A minibinder against a DUF4314 domain-containing protein

A loop proline, set between an aspartate and a threonine, was the landmark of the site on the target, a DUF4314 domain-containing protein from Eubacteriales. The surrounding loops and strands mixed acidic and hydrophobic side chains.

Target sequence: MIKAEKLQTLQIQYPFGSRIELLQMDDPTSPLVGTKGTIIGVDDIGDILVDWDNGSFLNVVLEVDRIRKNSE

Starting binder, 87 residues: SLLDDLRDVLMEAAKKIAEKYKDEVKNFSIEELYKFVDKVASEYEDEVEKLIKEVEKKYGVDDEDIVDLMLKVFHRYLFSFLNKARQ

Predicted complex (target, then binder):
């Protein structure tokens, strides 16, 4: 579990409902690079929970994955 | 490299563990799957940490921040294999 202060910081940086785009992920079930998704939360270990437009729910590990925030 | 070897070792460990529970997760909701993956990852944490440290030893590394990161990567791989199996 991460500390409450870190969790709060991540929730401010990655708020529920934010739109993102996948730039890089090394995972056997990764969405294609360029896939868009909607942030649905930050979990207790500091990973970003995402509802990807392709139907995946694969979380983002910020330390090793790359995303960018989109306005849409 | 250290990170490449760690990814390979942890992906194989997650794959083997996921095979044990493939039938158990069939028809889970996504919420049930999150909870189940958390439970299974916790059960194997000590064993997975040991694997990580064995790979680090090959490179002369002793870095707990890398251990913490790779436990998160293992958790994600476990989720990936089990999510595929539940569908």
């Amino acid at each position: 579990m991460i500390k409450a202060e870190k969790l709060q910081t991540l929730q401010i940086q990655y708020p529920f409902g934010s739109r993102i785009e996948l730039l890089q992920m090394d995972d056997p079930t990764s969405p294609l690079v360029g896939t868009k998704g909607t942030i649905i939360g930050v979990d207790d270990i500091g990973d970003i929970l995402v509802d990807w437009d392709n139907g995946s729910f694969l979380n983002v590990v910020l330390e090793v994955d790359r995303i960018r925030k989109n306005s849409e | 490299s250290l990170l490449d070897d760690l990814r390979d070792v942890l992906m194989e460990a997650a794959k083997k563990i996921a095979e044990k529970y493939k039938d158990e997760v069939k028809n889970f909701s996504i919420e049930e799957l999150y909870k189940f993956v958390d439970k299974v990852a916790s059960e194997y944490e000590d064993e997975v940490e040991k694997l990580i440290k064995e790979v680090e030893k090959k490179y002369g590394v002793d870095d707990e921040d890398i251990v913490d990161l790779m436990l998160k990567v293992f958790h994600r791989y476990l989720f990936s294999f089990l999510n595929k199996a539940r569908q």

The binder met this surface mainly through helix 3, with further contacts from helices 1 and 2. All structures and binding effects were computed, not measured. Each variant was compared with its parent sequence, the best design up to that point.

Variant 1. Binder Lys84 to Met changed a helix 3 residue that only grazed target Thr29. The variant was predicted to keep about the same affinity and was not carried forward. Methionine rested against Thr29, but binder Lys72 lost its hydrogen bond to the backbone of target Ile45, possibly offsetting the new contact.

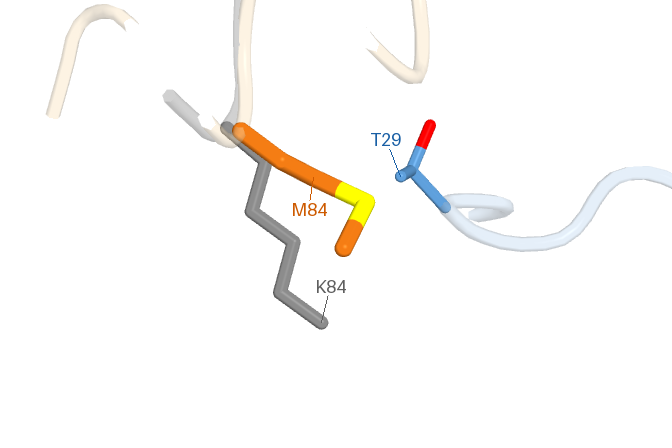
Lys84 to Met beside target Thr29, with the old side chain gray, the new one orange and the target blue. Dashes in these pictures mark polar contacts in a single prediction; the text goes by what most predictions agree on, which may be fewer bonds.

Variant 2. Binder Ser80 to Val removed a helix 3 hydroxyl that hydrogen-bonded to target Asp27 and Thr29. Predicted association was strongly disfavored relative to the parent sequence, and serine stayed. The complex could not be modelled reliably. Valine probably put a branched, nonpolar group where a small hydrogen-bonding one was needed.

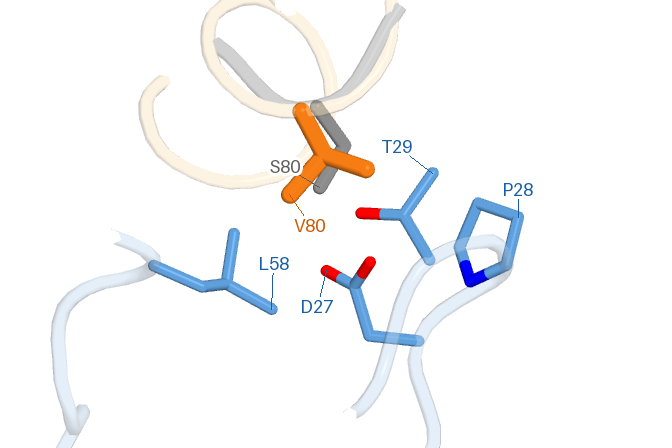
Ser80 to Val, overlaid on the parent pose, with target Asp27, Pro28, Thr29 and Leu58.

Variant 3. Binder Tyr34 to Thr shortened a helix 2 residue that lay against target Leu49 and hydrogen-bonded to the backbone of target Phe57. With threonine introduced, computed affinity fell, and the edit was dropped. Its contacts were uncertain, but threonine was probably too short to reach either partner.

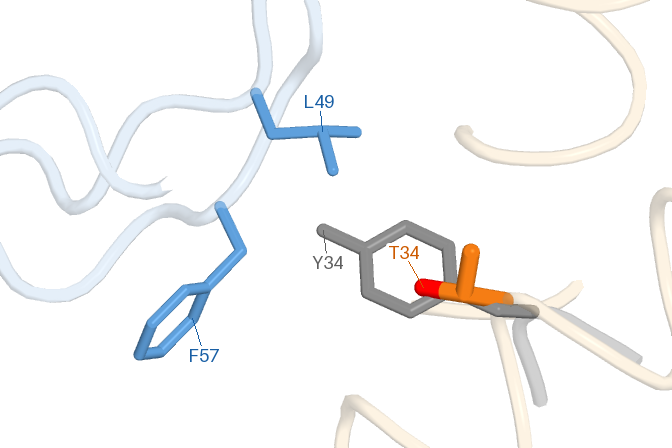
Tyr34 to Thr with target Leu49 and Phe57.

Variant 4. Binder Phe81 to His altered a helix 3 ring that leaned on target Pro28. The variant was predicted to be affinity-lowering and was set aside. Histidine made no lasting contact, and binder Tyr77 also lost touch with Pro28. The smaller, more polar ring seemed a poorer match for proline's hydrocarbon surface.

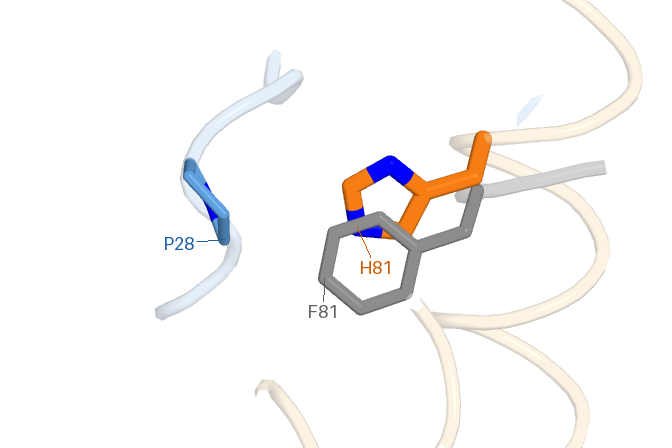
Phe81 to His with target Pro28.

Variant 5. Binder Lys72 to Thr replaced a helix 3 residue that formed salt bridges with target Asp47 and Glu63, touched Val61 and hydrogen-bonded to the Ile45 backbone. The variant was predicted to lose affinity, so lysine remained. No dependable pose emerged. Threonine presumably lacked the reach and charge to engage the two carboxylates.

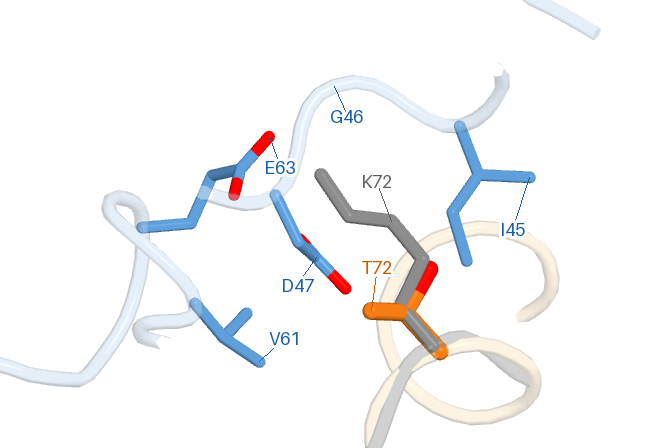
Lys72 to Thr, overlaid on the parent pose, with target Ile45, Asp47, Val61 and Glu63.

Variant 6. Binder Leu69 to Lys and Arg76 to Asn came together on helix 3. Leucine had touched target Glu63 and Val64. Arginine had formed salt bridges with target Asp27 and Asp65, hydrogen-bonded to the Asn59 backbone and lain against Met25, Leu58 and Val61. Modelled association was heavily disfavored, and neither edit was kept. The binder's placement was unresolved. Losing the arginine's network was a plausible cause, though the two effects could not be separated.

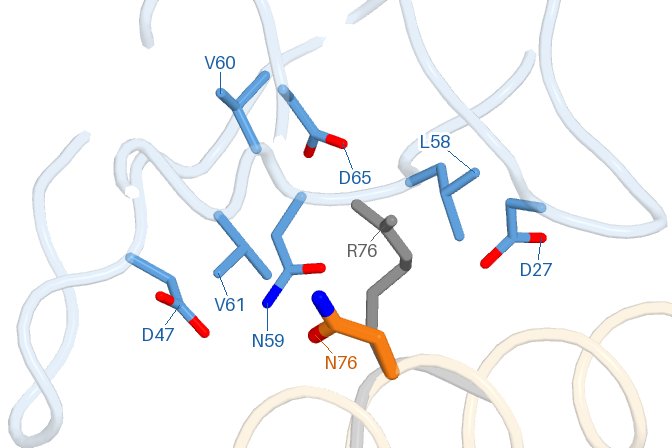
Arg76 to Asn, overlaid on the parent pose, with target Asp27, Leu58, Asn59, Val61 and Asp65.

Variant 7. Binder Tyr34 to Phe and Lys72 to Gly removed, respectively, the hydroxyl bonded to the target's Phe57 backbone and the side chain bridging target Asp47 and Glu63. With both introduced, predicted affinity fell sharply, and the parent sequence stood. No reliable complex resulted. Lost polar contacts and glycine's tendency to loosen helices may both have contributed.

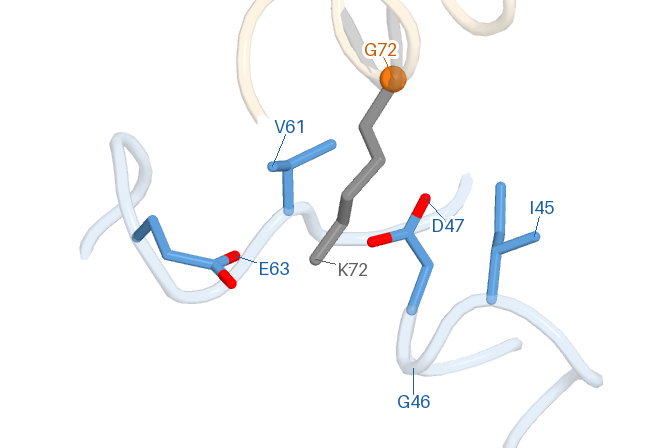
Lys72 to Gly, overlaid on the parent pose, with target Ile45, Asp47, Val61 and Glu63.

Variant 8. Binder Met11 to Tyr changed the helix 1 residue resting on target Pro28. The prediction classed it as strongly affinity-lowering, and methionine was retained. The new contacts could not be established. A rigid ring may not have fitted where flexible methionine shared the proline with binder Tyr77 and Phe81.

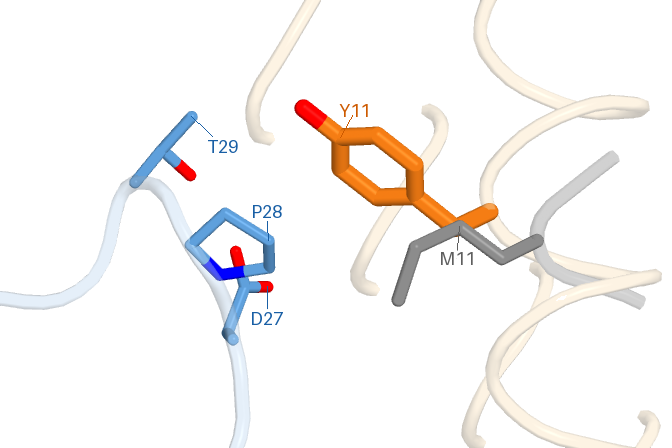
Met11 to Tyr with target Asp27, Pro28 and Thr29.

Variant 9. Binder Tyr77 to Asn replaced a helix 3 ring that covered target Asp27 and Pro28. The variant was expected to lose a great deal of affinity and was discarded. Its pose was uncertain, but small, polar asparagine probably could not supply the broad face that an aromatic ring offers proline.

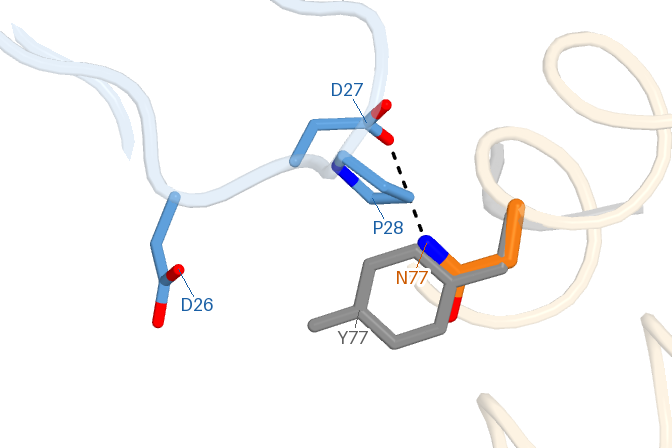
Tyr77 to Asn with target Asp26, Asp27 and Pro28.

Variant 10. Binder Arg76 to Phe exchanged the partner of target Asp27 and Asp65 for a neutral ring. Computed association was strongly disfavored, so arginine stayed. No convincing pose was found. Despite the hydrophobic residues nearby, bulk apparently could not replace the salt bridges and backbone hydrogen bond.

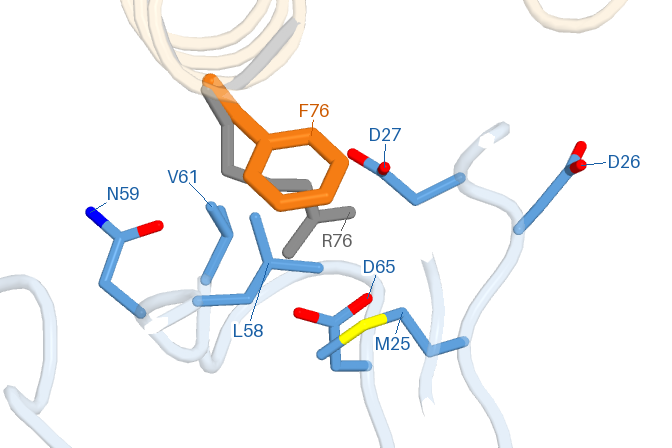
Arg76 to Phe, overlaid on the parent pose, with target Met25, Asp27, Leu58, Asn59 and Asp65.

Variant 11. Binder Arg76 to Phe and Tyr77 to Gln changed neighbors that both touched target Asp27, with the tyrosine also covering Pro28. With this pair introduced, modelled affinity dropped steeply, and both were abandoned. The interface could not be defined. Phenylalanine had already produced a large predicted loss alone, leaving glutamine's share unknown.

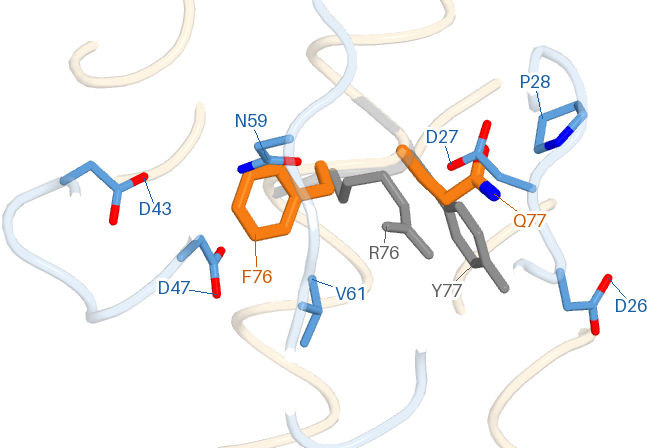
Arg76 to Phe and Tyr77 to Gln, overlaid on the parent pose, with target Asp27, Pro28, Asn59 and Val61.

Variant 12. Binder Tyr77 to Arg put a positive charge in place of the ring over target Asp27 and Pro28. It was predicted to be severely affinity-lowering and was not kept. Although no trustworthy pose emerged, this result and variant 9 suggested that the position needed ring packing more than a polar partner for the aspartate.

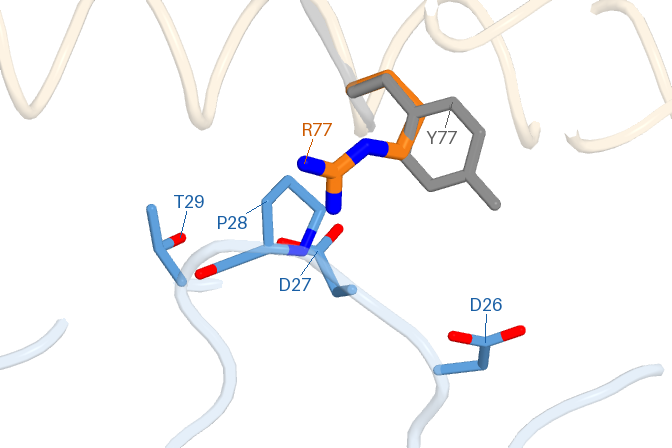
Tyr77 to Arg, overlaid on the parent pose, with target Asp26, Asp27, Pro28 and Thr29.

Variant 13. Binder Leu69 to Thr shortened the side chain lying against target Glu63 and Val64. The variant was predicted to gain affinity and became the parent sequence. Threonine touched only Glu63, while binder Arg76 gained packing against target Asn59. A smaller, more polar residue may have suited the glutamate and let helix 3 settle better.

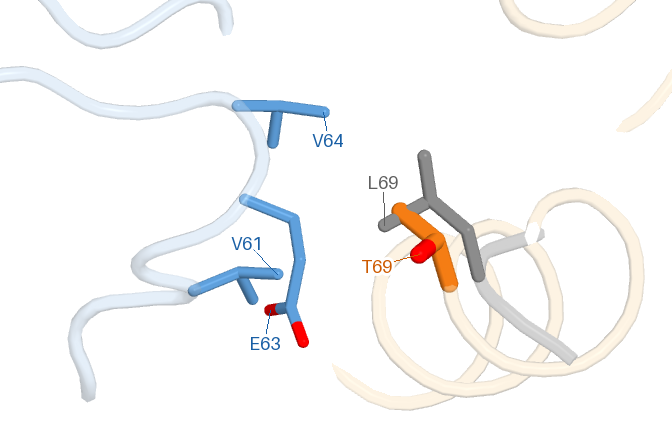
Leu69 to Thr with target Val61, Glu63 and Val64.

Variant 14. Binder Lys84 to Arg swapped one positive residue for another at the glancing contact with target Thr29. Predicted association was on par with the parent sequence, which stayed unchanged. Arginine merely brushed target Pro28 and Thr29, apparently finding no partner for its charge.

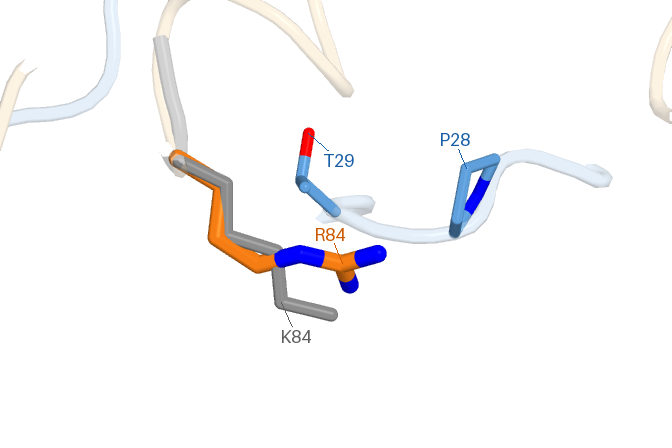
Lys84 to Arg with target Pro28 and Thr29.

Variant 15. Binder Ser80 to Thr added a methyl group to the residue hydrogen-bonded to target Asp27 and Thr29. With it introduced, computed affinity fell sharply, and serine was retained. Threonine kept the bond to Asp27 but only packed against Thr29. Binder Arg76 lost packing against target Asp27 and Asn59, and binder Phe81 left Pro28. As with valine, branching probably crowded the target loop.

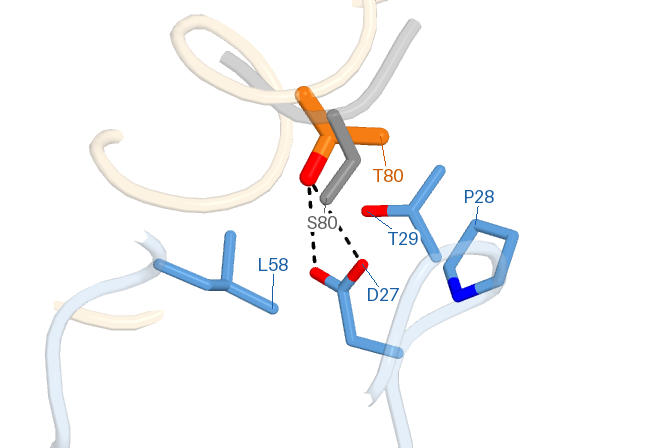
Ser80 to Thr with target Asp27, Pro28, Thr29 and Leu58.

Variant 16. Binder Thr69 to Tyr enlarged the residue touching target Glu63. The prediction marked it as strongly affinity-lowering, so threonine remained. The binder could not be placed with confidence. Threonine's advantage over both leucine and tyrosine suggested limited room here.

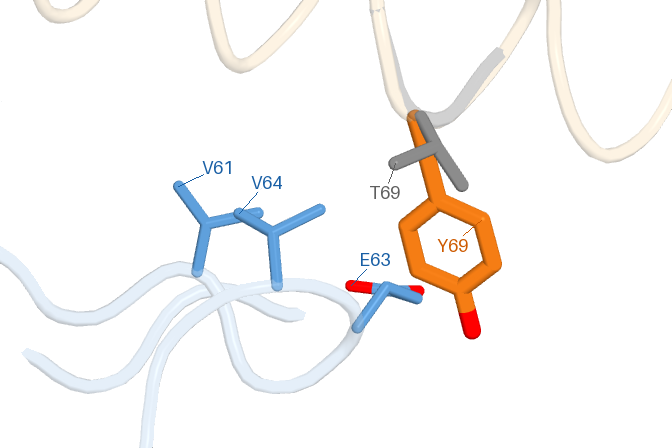
Thr69 to Tyr, overlaid on the parent pose, with target Val61, Glu63 and Val64.

Variant 17. Binder Asp38 to Lys and Tyr77 to Phe were made together. The aspartate, on helix 2, had no persistent target contact, while the tyrosine covered target Asp27 and Pro28. The variant was expected to gain affinity, and both edits entered the parent sequence. Lysine formed a salt bridge with target Asp44, and phenylalanine preserved the ring's contacts. The charge reversal plausibly suited this acidic surface, but neither edit was tested alone.

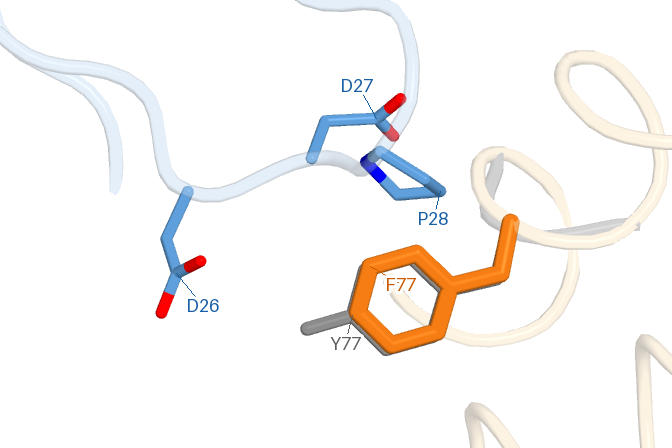
Tyr77 to Phe with target Asp26, Asp27 and Pro28.

Variant 18. Binder Lys84 to Met was made on the updated parent sequence, where lysine still only skimmed target Thr29. Predicted association was favored over that parent, and the edit was kept. Methionine settled against Thr29, as in variant 1. This time no contact was lost elsewhere, which may have mattered, since the local packing did not explain the different outcomes.

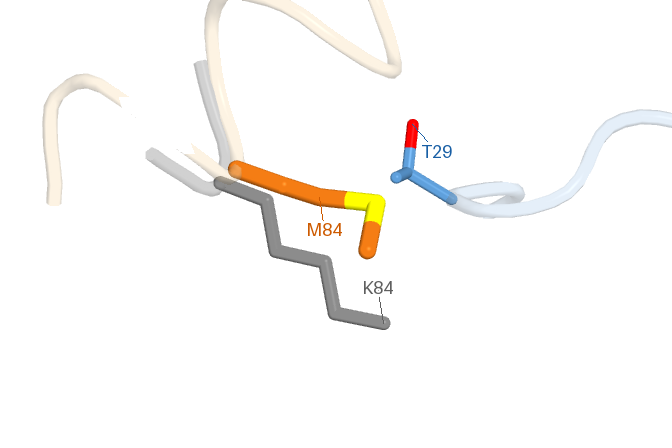
Lys84 to Met with target Thr29.

The best design was variant 18, which ranked far above the start in predicted binding. It carried Asp38 to Lys, Leu69 to Thr, Tyr77 to Phe and Lys84 to Met, and its interface was modelled with confidence.

Final binder: SLLDDLRDVLMEAAKKIAEKYKDEVKNFSIEELYKFVKKVASEYEDEVEKLIKEVEKKYGVDDEDIVDTMLKVFHRFLFSFLNMARQ

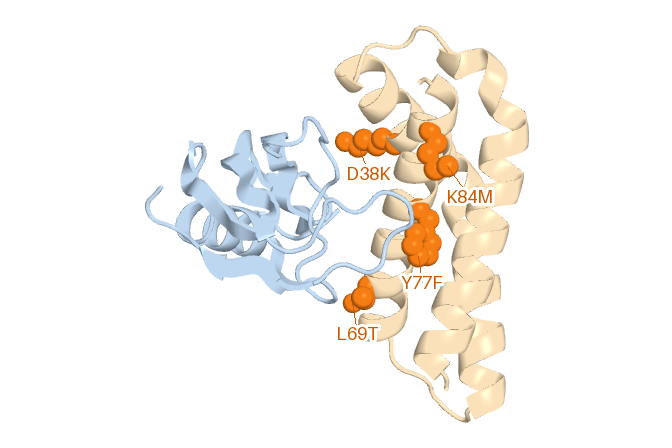
The final complex, with the target pale blue, the binder pale orange and side chains differing from the start as orange spheres.

The predictions favored a binder that met the target's carboxylates with long, positive side chains: binder Arg76 for target Asp27 and Asp65, Lys72 near Asp47 and Glu63, and possibly Lys38 for Asp44. Around target Pro28 they favored flexible binder Met11 and largely nonpolar aromatic rings at 77 and 81. Elsewhere on the binder they preferred an unbranched serine at 80, a far-reaching tyrosine at 34, a compact threonine at 69 and, alongside the other retained edits, methionine at 84. They argued against removing the charge at 72 or 76, branching at 80, tyrosine at 11 or 69, and strongly polar replacements for the rings on the proline.